# Fitting an antibody to a PilZ domain

The target is a PilZ domain-containing protein from Desulfoluna, possibly a single domain of it, and the binder is an antibody Fv.

Target: MEKRKHARFNSTNLLSYACVNAENTVVQQGMGKTLDVSEGGILLETHVPIDPSHRVQLDIGFRDDVVEMTGDVAYTRTGETGRSESGIRFGEHSEKDHEVLLKFIEGFQKV

Starting design: VH: EVQLVESGGGLVQPGGSLRLSCAASGFTVSDYWMHWVRQAPGKGLEWVASIYTSDGRTSYADSVKGRFTISADTSKNTAYLQMNSLRAEDTAVYYCARDILSVFYIALDYWGQGTLVTVSS VL: DIQMTQSPSSLSASVGDRVTITCRASQSISNDVAWYQQKPGKAPKLLIYSASTLQSGVPSRFSGSRSGTDFTLTISSLQPEDFATYYCQQGYFSGGLRLTFGQGTKVEIK

Folding the sequences together gives this model.
Amino acid sequence: MEKRKHARFNSTNLLSYACVNAENTVVQQGMGKTLDVSEGGILLETHVPIDPSHRVQLDIGFRDDVVEMTGDVAYTRTGETGRSESGIRFGEHSEKDHEVLLKFIEGFQKV
Amino acid sequence: EVQLVESGGGLVQPGGSLRLSCAASGFTVSDYWMHWVRQAPGKGLEWVASIYTSDGRTSYADSVKGRFTISADTSKNTAYLQMNSLRAEDTAVYYCARDILSVFYIALDYWGQGTLVTVSS
Amino acid sequence: DIQMTQSPSSLSASVGDRVTITCRASQSISNDVAWYQQKPGKAPKLLIYSASTLQSGVPSRFSGSRSGTDFTLTISSLQPEDFATYYCQQGYFSGGLRLTFGQGTKVEIK
């Protein structure tokens, strides 16, 4: 007899992303799962691999505060589940956006 | 144990070529950004080139772009720096270094011992 | 390219002194600054990464901090083995990973 725990979907780990090319054209978008996050970047799991030549725009939110963070692909790999994992290093951003990021990190660590 | 061993340095005339090798052990070169950093006698550190072999991205300092080519051979776990059209100002100790890829930091946690390149008539 | 302006270029100090070395980035950047120690004839050694995180095996008298675009390496009580040249380094992505080093600070015995 195999017992399975119901997976509780935690939407606080999901975020919207968009990949932009050198012409600032969105060429890919979707939802990704946050696997890890710090002040410097985020490890994002996606169903479709992210092309490392593109910049990644992420909607980072905490409660009612949502900011757009842009980053570069530091690396990509295939995770243990077979899904793509991309290490996104955050670029330059405002102090206000950074404050929202810090709140997001704090909320992620509590979960 | 992580180790990086550079080789291929030597004396060469201006306009000449050399190929440097960086043999890595204790880790897989294709999993990391790899760098070449040089230091002219009595001078500071100068970044030269970087590679991430898993997706083919490379970067070069403006001072070497078009003359140097960074590459890697994953079967030999070795990075290379092909240096062409060498000039006197390319005289330096050349270090190979591994970048921390452990999330989002850019830092060189392991360095080789360096190999001396001397460009002189 | 991002420029890292390191100061001072050299300093003289005695054992036990508090030593402070500063790097200023030409643009607003993340905490992604590393500090290296280099002794004559040796490769550089990583001391600090992410502005303030101590590399394993580095003595706790070394610390790093950030204020805006200014990054500081502090040695709280200088020891004989700390006479060396120190470099800051920053990196960023532009088609690939690019690095910039400060020009170095030589710490000499007084």

Residues are numbered sequentially along each chain. All structures are models, so every binding outcome is a prediction rather than a measurement.

The site centres on target strands carrying A74, Y75 and R89. Initially, heavy W33 and R57 hydrogen-bond to the target backbone around A74, while heavy Y52 and L101 flank target Y75. Heavy F104 covers target S38 and G40 to I42. Target R89 meets heavy I106 and light S30, D32 and F93.

## 1. Heavy Y52M/L101G

With heavy Y52M/L101G, the starting design is predicted to be outperformed. Methionine in CDR-H2 keeps the packing on target Y75, while glycine in CDR-H3 nearly gives it up. Heavy W33 now packs on that tyrosine and heavy D99 hydrogen-bonds to it, suggesting that less bulk lets these neighbours approach. Both replacements carry forward, with neither tested alone.

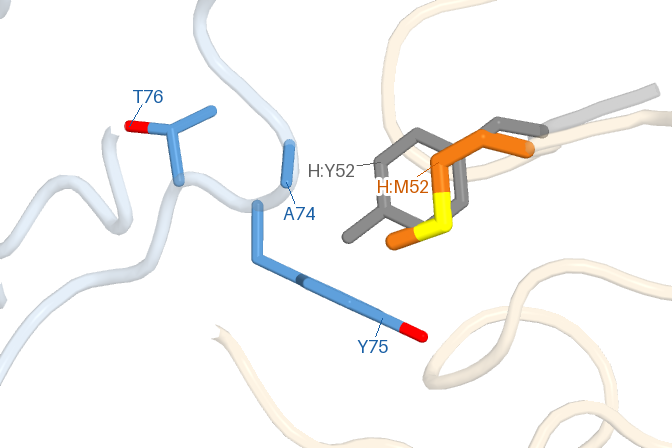
Heavy Y52M beside target A74, Y75 and T76, with the old side chain gray, the new one orange and target residues blue. Dashes in these pictures mark polar contacts in a single prediction; a bond that most other predictions lack is treated as absent in the text.

## 2. Heavy W33L/V103K/F104L, light I29Q

My read on heavy W33L/V103K/F104L with light I29Q is a large predicted loss in affinity. The model finds no reliable pose. Leucine cannot supply heavy W33's hydrogen bond, and lysine brings charge where valine lay against target L43, Y75 and G87. Either might contribute.

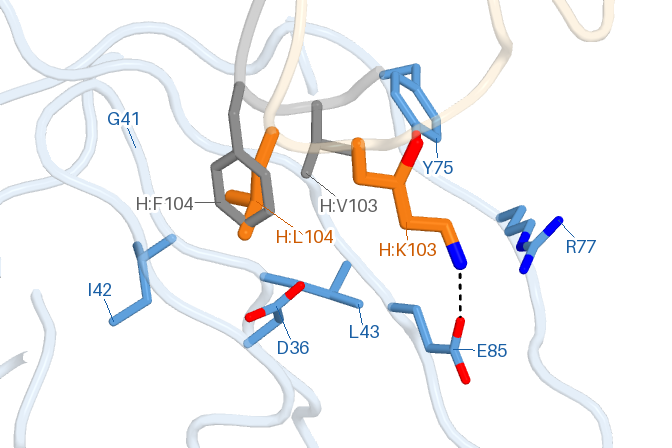
Heavy F104L/V103K near target D36, I42, L43 and Y75.

## 3. Heavy W33Y/V103T/I106L, light N31T

Carrying heavy W33Y/V103T/I106L and light N31T, the binder is expected to bind far less readily. The pose shifts. Heavy Y33 still bonds to the backbone of target A74, but target Y75 loses its contacts with heavy positions 33, 52 and 99. New bonds from heavy T103 to target Y75 and from the CDR-H3 backbone to target R89 apparently cannot compensate.

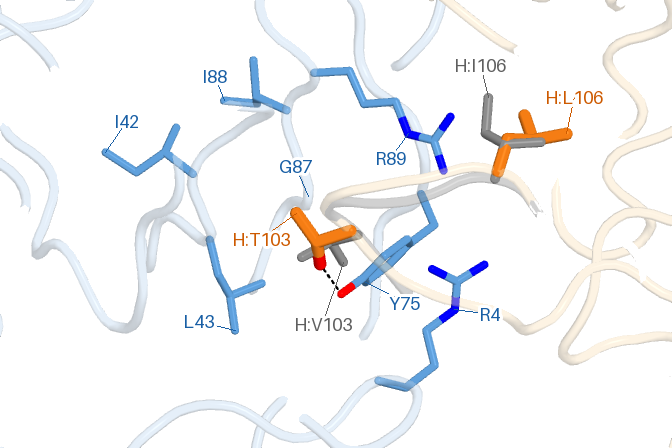
Heavy V103T/I106L near target Y75, G87 and R89.

## 4. Heavy R57G

Once heavy R57G is made, the predicted interaction is severely undermined, and no dependable pose remains. This CDR-H2 arginine rests on target P52 and hydrogen-bonds to the backbone of target V73 and A74. Glycine can do neither, so the long, hydrogen-donating side chain looks like an anchor.

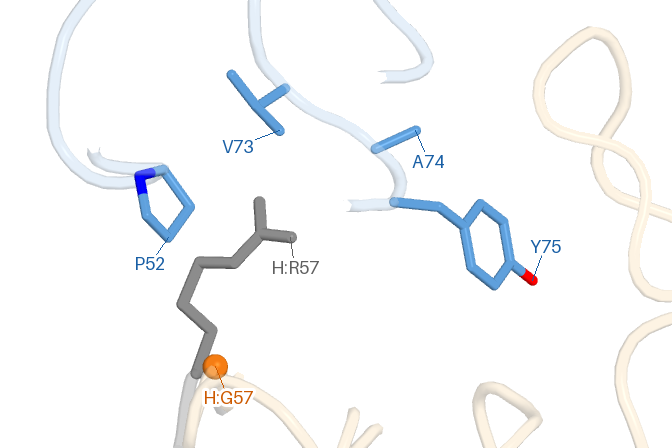
Heavy R57G laid onto the earlier design's pose, beside target P52, V73 and A74.

## 5. Heavy I106T

If heavy I106T goes in, the best design so far is predicted to be surpassed. Isoleucine only packs against target R89, whereas threonine hydrogen-bonds to it, as do the backbones of heavy S102, V103 and Y105. A small polar residue seems to help CDR-H3 wrap around the charged arginine. The replacement is kept.

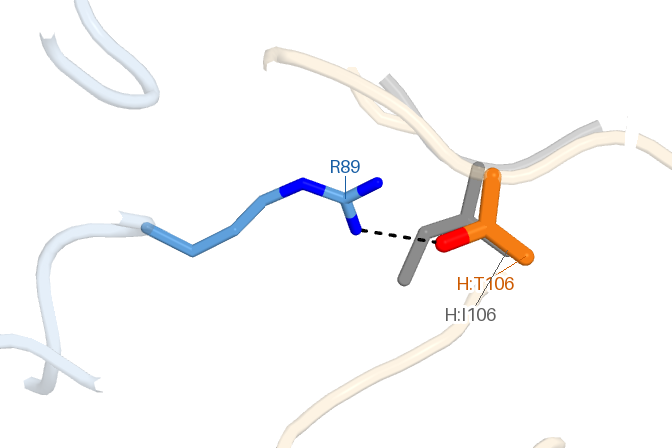
Heavy I106T beside target R89.

## 6. Heavy M52Y/G101I/S102Y/Y105Q

For heavy M52Y/G101I/S102Y/Y105Q, the prediction is a steep drop in affinity. The new tyrosines bond to target T76 and D36, but positions 102 and 105 lose their backbone bonds to target R89. Heavy I101 packs on target Y75 while heavy W33 and D99 lose touch with it, possibly through crowding.

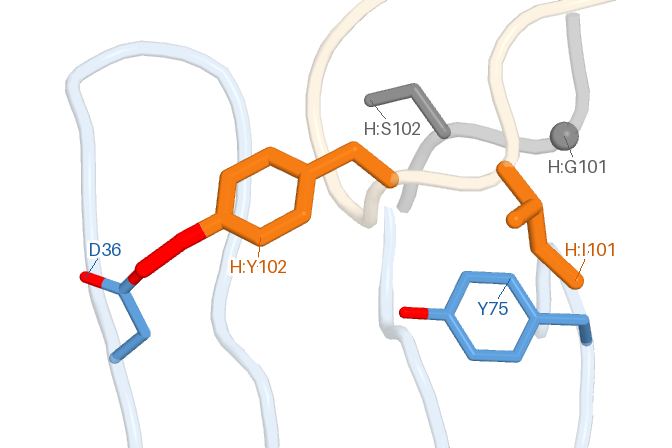
Heavy S102Y/G101I near target D36 and Y75.

## 7. Heavy V103F, light N31K

With heavy V103F and light N31K, the binder is predicted to bind about as before. Phenylalanine keeps the backbone bond to target R89 and extends its packing to target L43, Y75, R77 and S86. Light K31 makes no lasting contact. The extra coverage brings no net gain, and neither replacement is kept.

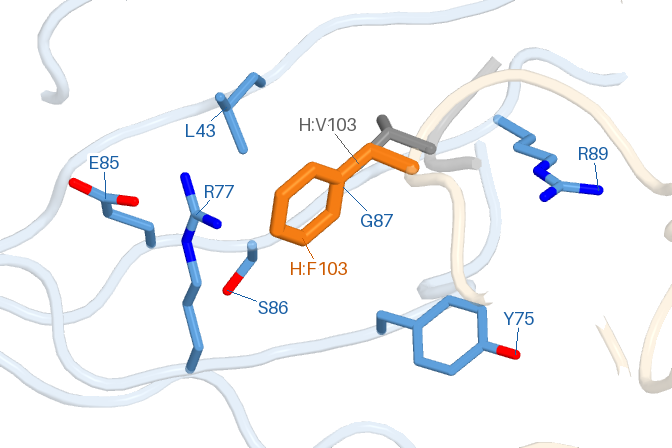
Heavy V103F among target L43, Y75, R77, G87 and R89.

## 8. Heavy Y32R/R57K/S102V/Y105F

Once heavy Y32R/R57K/S102V/Y105F is in place, the modelled interaction is greatly weakened and the pose becomes uncertain. Lysine retains the charge at position 57 but lacks arginine's forked, hydrogen-donating tip. That is a plausible cause, although three other replacements accompany it.

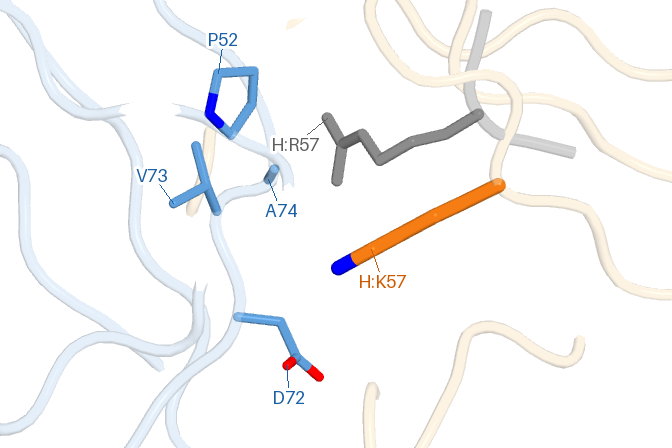
Heavy R57K near target P52, D72, V73 and A74.

## 9. Light A51T

If light A51T is added, the best design so far is predicted to be roughly matched. Neither residue at this CDR-L2 position holds a target contact. Light N31 gains a bond to target E39 without evident benefit, and alanine stays.

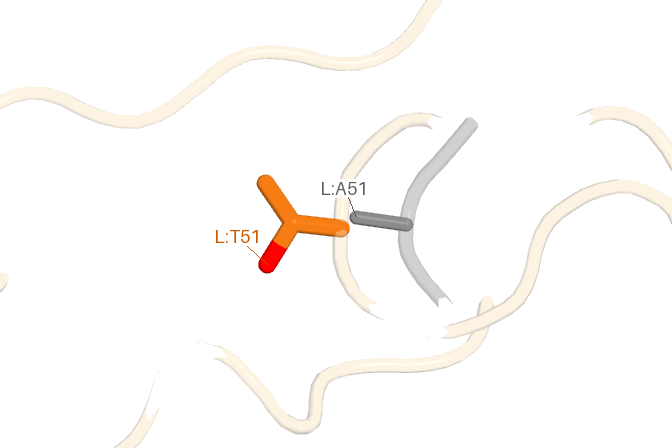
Light A51T, with no target residue close enough to draw.

## 10. Heavy F104Q

I read heavy F104Q as a predicted loss in affinity. Phenylalanine spreads across target D36, V37, S38, G41 and I42. Glutamine reaches only target S38 and G40, and its hydrogen bond to S38 seems a poor trade for that packing.

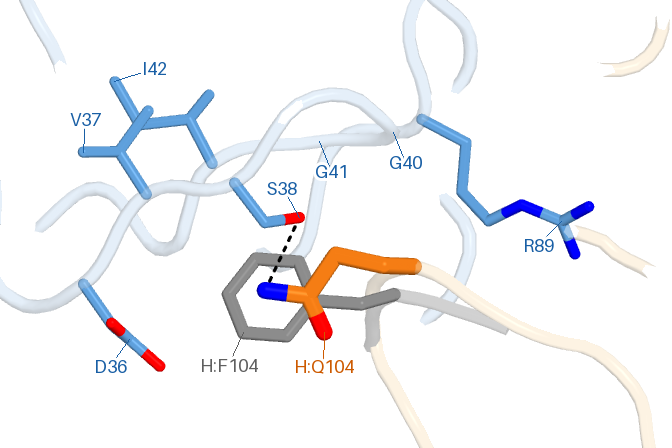
Heavy F104Q beside target V37, S38, G40, G41 and I42.

## 11. Heavy D99K/G101V, light N31R/L97F

Given heavy D99K/G101V and light N31R/L97F, the binder is expected to bind much less readily. Heavy K99 still bonds to target Y75, light R31 forms a salt bridge with target E95, and light F97 packs on target A74, Y75 and R89. However, heavy V101 meets target Y75 while heavy M52 leaves it, and heavy S102 releases target R89. The additions may disturb the central fit.

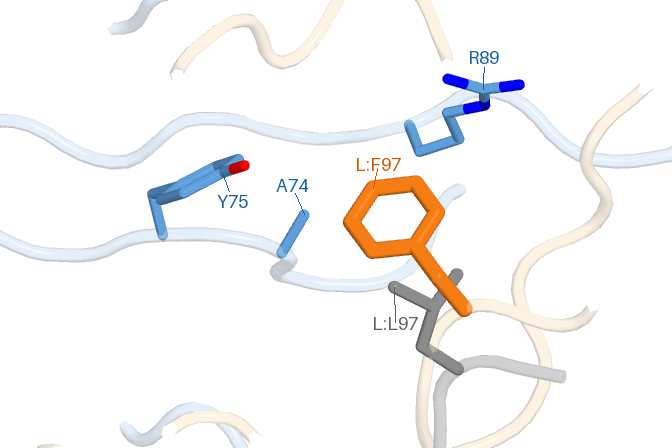
Light L97F beside target A74, Y75 and R89.

## 12. Heavy T53S/F104G/Y105F, light I29Q

Once heavy T53S/F104G/Y105F and light I29Q are made, the predicted interaction is strengthened. Heavy S53 stays clear of the target, heavy F105 keeps the backbone bond to target R89, and light Q29 in CDR-L1 gains packing on target H93 and E95.

Heavy G104 surrenders phenylalanine's packing, but heavy V103 now reaches target G41 and I88. Glycine may let the loop settle in a way glutamine does not, though no replacement can be credited individually. All four carry forward.

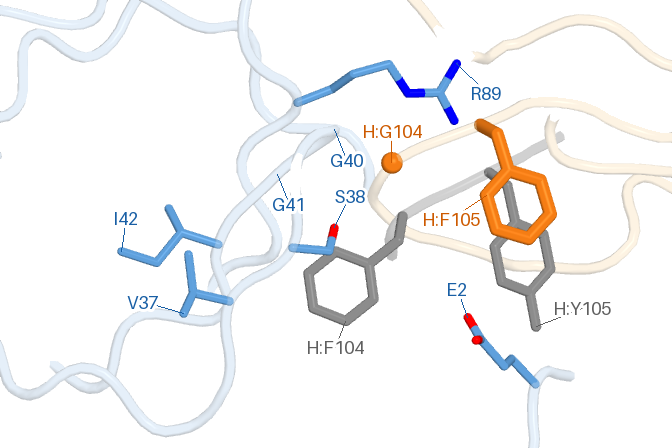
Heavy F104G/Y105F near target S38, G40, G41 and R89.

## 13. Heavy F105V

If heavy F105V goes ahead, the best design so far remains by far the better predicted binder. The backbone bond from position 105 to target R89 disappears, and heavy W33 and M52 stop packing on target Y75. Valine has the same backbone atoms, so the aromatic ring probably helps hold them in position.

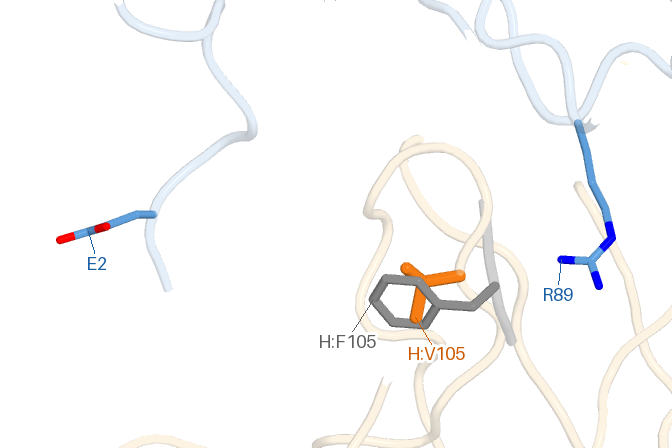
Heavy F105V near target E2 and R89.

## 14. Heavy G101I/S102I/V103W/F105Q

My read on heavy G101I/S102I/V103W/F105Q is a major loss of predicted affinity. In a shifted pose, tryptophan covers target D36 to S38 and G41, but positions 102, 103 and 105 all lose their backbone bonds to target R89. Heavy I101 meets target Y75 as heavy W33 and M52 withdraw, suggesting the bulkier loop no longer fits.

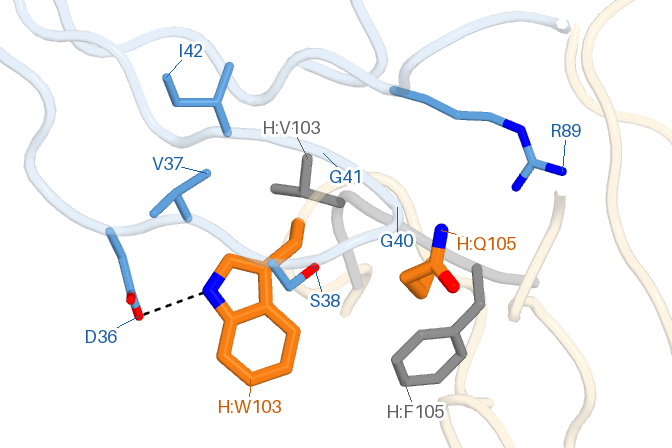
Heavy V103W/F105Q near target D36, S38, G40, G41 and R89.

## 15. Heavy G101L/F105R

Bearing heavy G101L/F105R, the binder is predicted to bind far less readily. The pose moves, and the restored leucine packs on target Y75 while heavy W33 and M52 come away. Heavy S102 and R105 make no backbone bond to target R89. Both crowding and the missing ring are plausible causes.

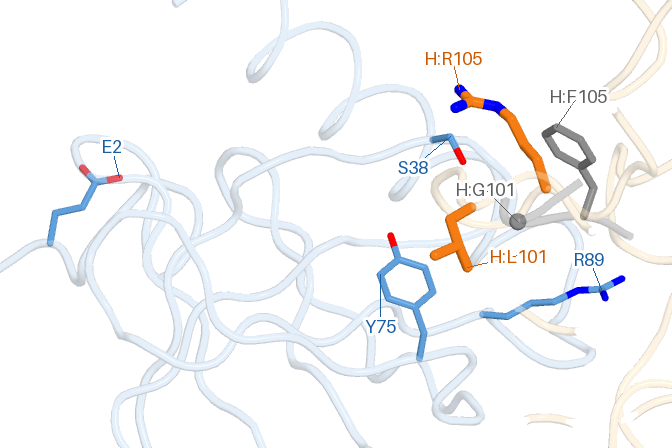
Heavy F105R/G101L near target S38, Y75 and R89.

## 16. Heavy G101A/G104M/D109S, light G91M

Once heavy G101A/G104M/D109S and light G91M are introduced, the computed interaction is badly undermined. Heavy A101 packs on target Y75, heavy M104 fills phenylalanine's former patch, and light M91 presses on target R89. The pose shifts and heavy V103 leaves target G41 and I88. Filling three glycine positions may cost room or flexibility.

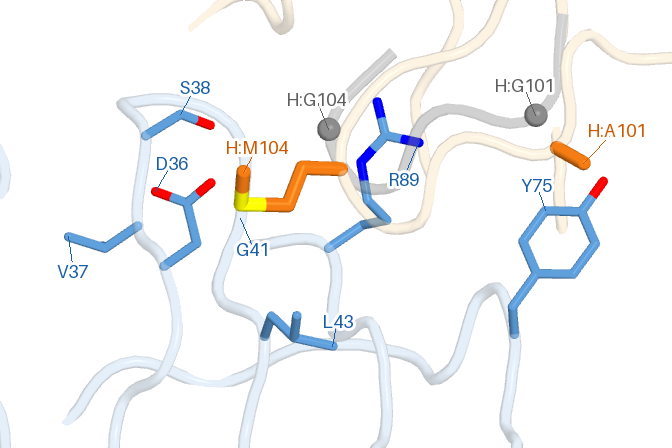
Heavy G104M/G101A near target V37, G41, Y75 and R89.

## 17. Heavy D31S, light S28Y

With heavy D31S and light S28Y, the best design so far is predicted to be about equalled. Before and after, these positions only graze target Y75 and E92, respectively. Heavy R57 loses its bond to target A74 without a clear penalty. Neither replacement is kept.

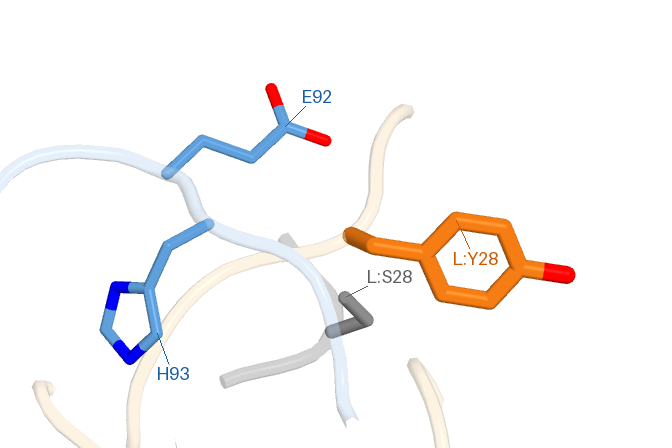
Light S28Y near target E92 and H93.

## The resulting design

Variant 12 is the best overall, with a confidently modelled interface and much stronger predicted binding than the start. It carries heavy Y52M/T53S/L101G/F104G/Y105F/I106T and light I29Q.

Final design: VH: EVQLVESGGGLVQPGGSLRLSCAASGFTVSDYWMHWVRQAPGKGLEWVASIMSSDGRTSYADSVKGRFTISADTSKNTAYLQMNSLRAEDTAVYYCARDIGSVGFTALDYWGQGTLVTVSS VL: DIQMTQSPSSLSASVGDRVTITCRASQSQSNDVAWYQQKPGKAPKLLIYSASTLQSGVPSRFSGSRSGTDFTLTISSLQPEDFATYYCQQGYFSGGLRLTFGQGTKVEIK

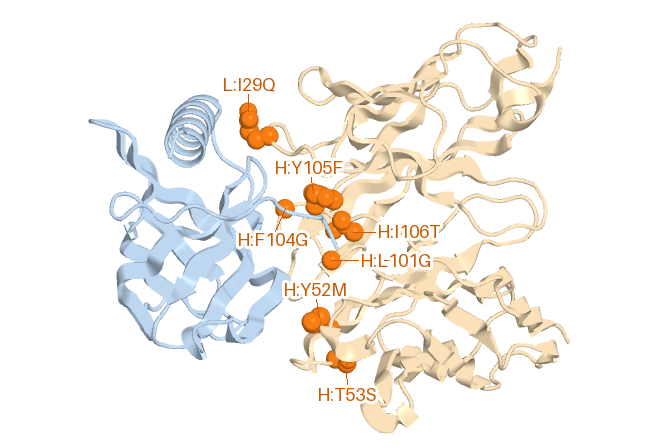
The final complex, with the target pale blue, the binder pale orange and side chains that differ from the start as orange spheres.

## What the target wants

Along target V73 to Y75, the predictions favor hydrogen-bond donors for the backbone: arginine at heavy 57 and tryptophan at heavy 33. Around the target Y75 ring, they favor heavy W33, M52 and D99, with glycine at heavy 101. Every later variant enlarging that glycine fares much worse, though always alongside other replacements.

At target R89, they favor a polar cradle: threonine at heavy 106, a salt bridge from light D32, and backbone bonds from heavy 102, 103 and 105, with light F93 packing alongside. Heavy 105 appears to need an aromatic ring. Heavy 103 suits a hydrophobic residue, and heavy 104 works as phenylalanine or, in the final combination, glycine.

The predictions argue against removing heavy R57, placing glutamine at heavy 104, or adding bulk and outlying contacts that disturb the hold on target Y75 and R89.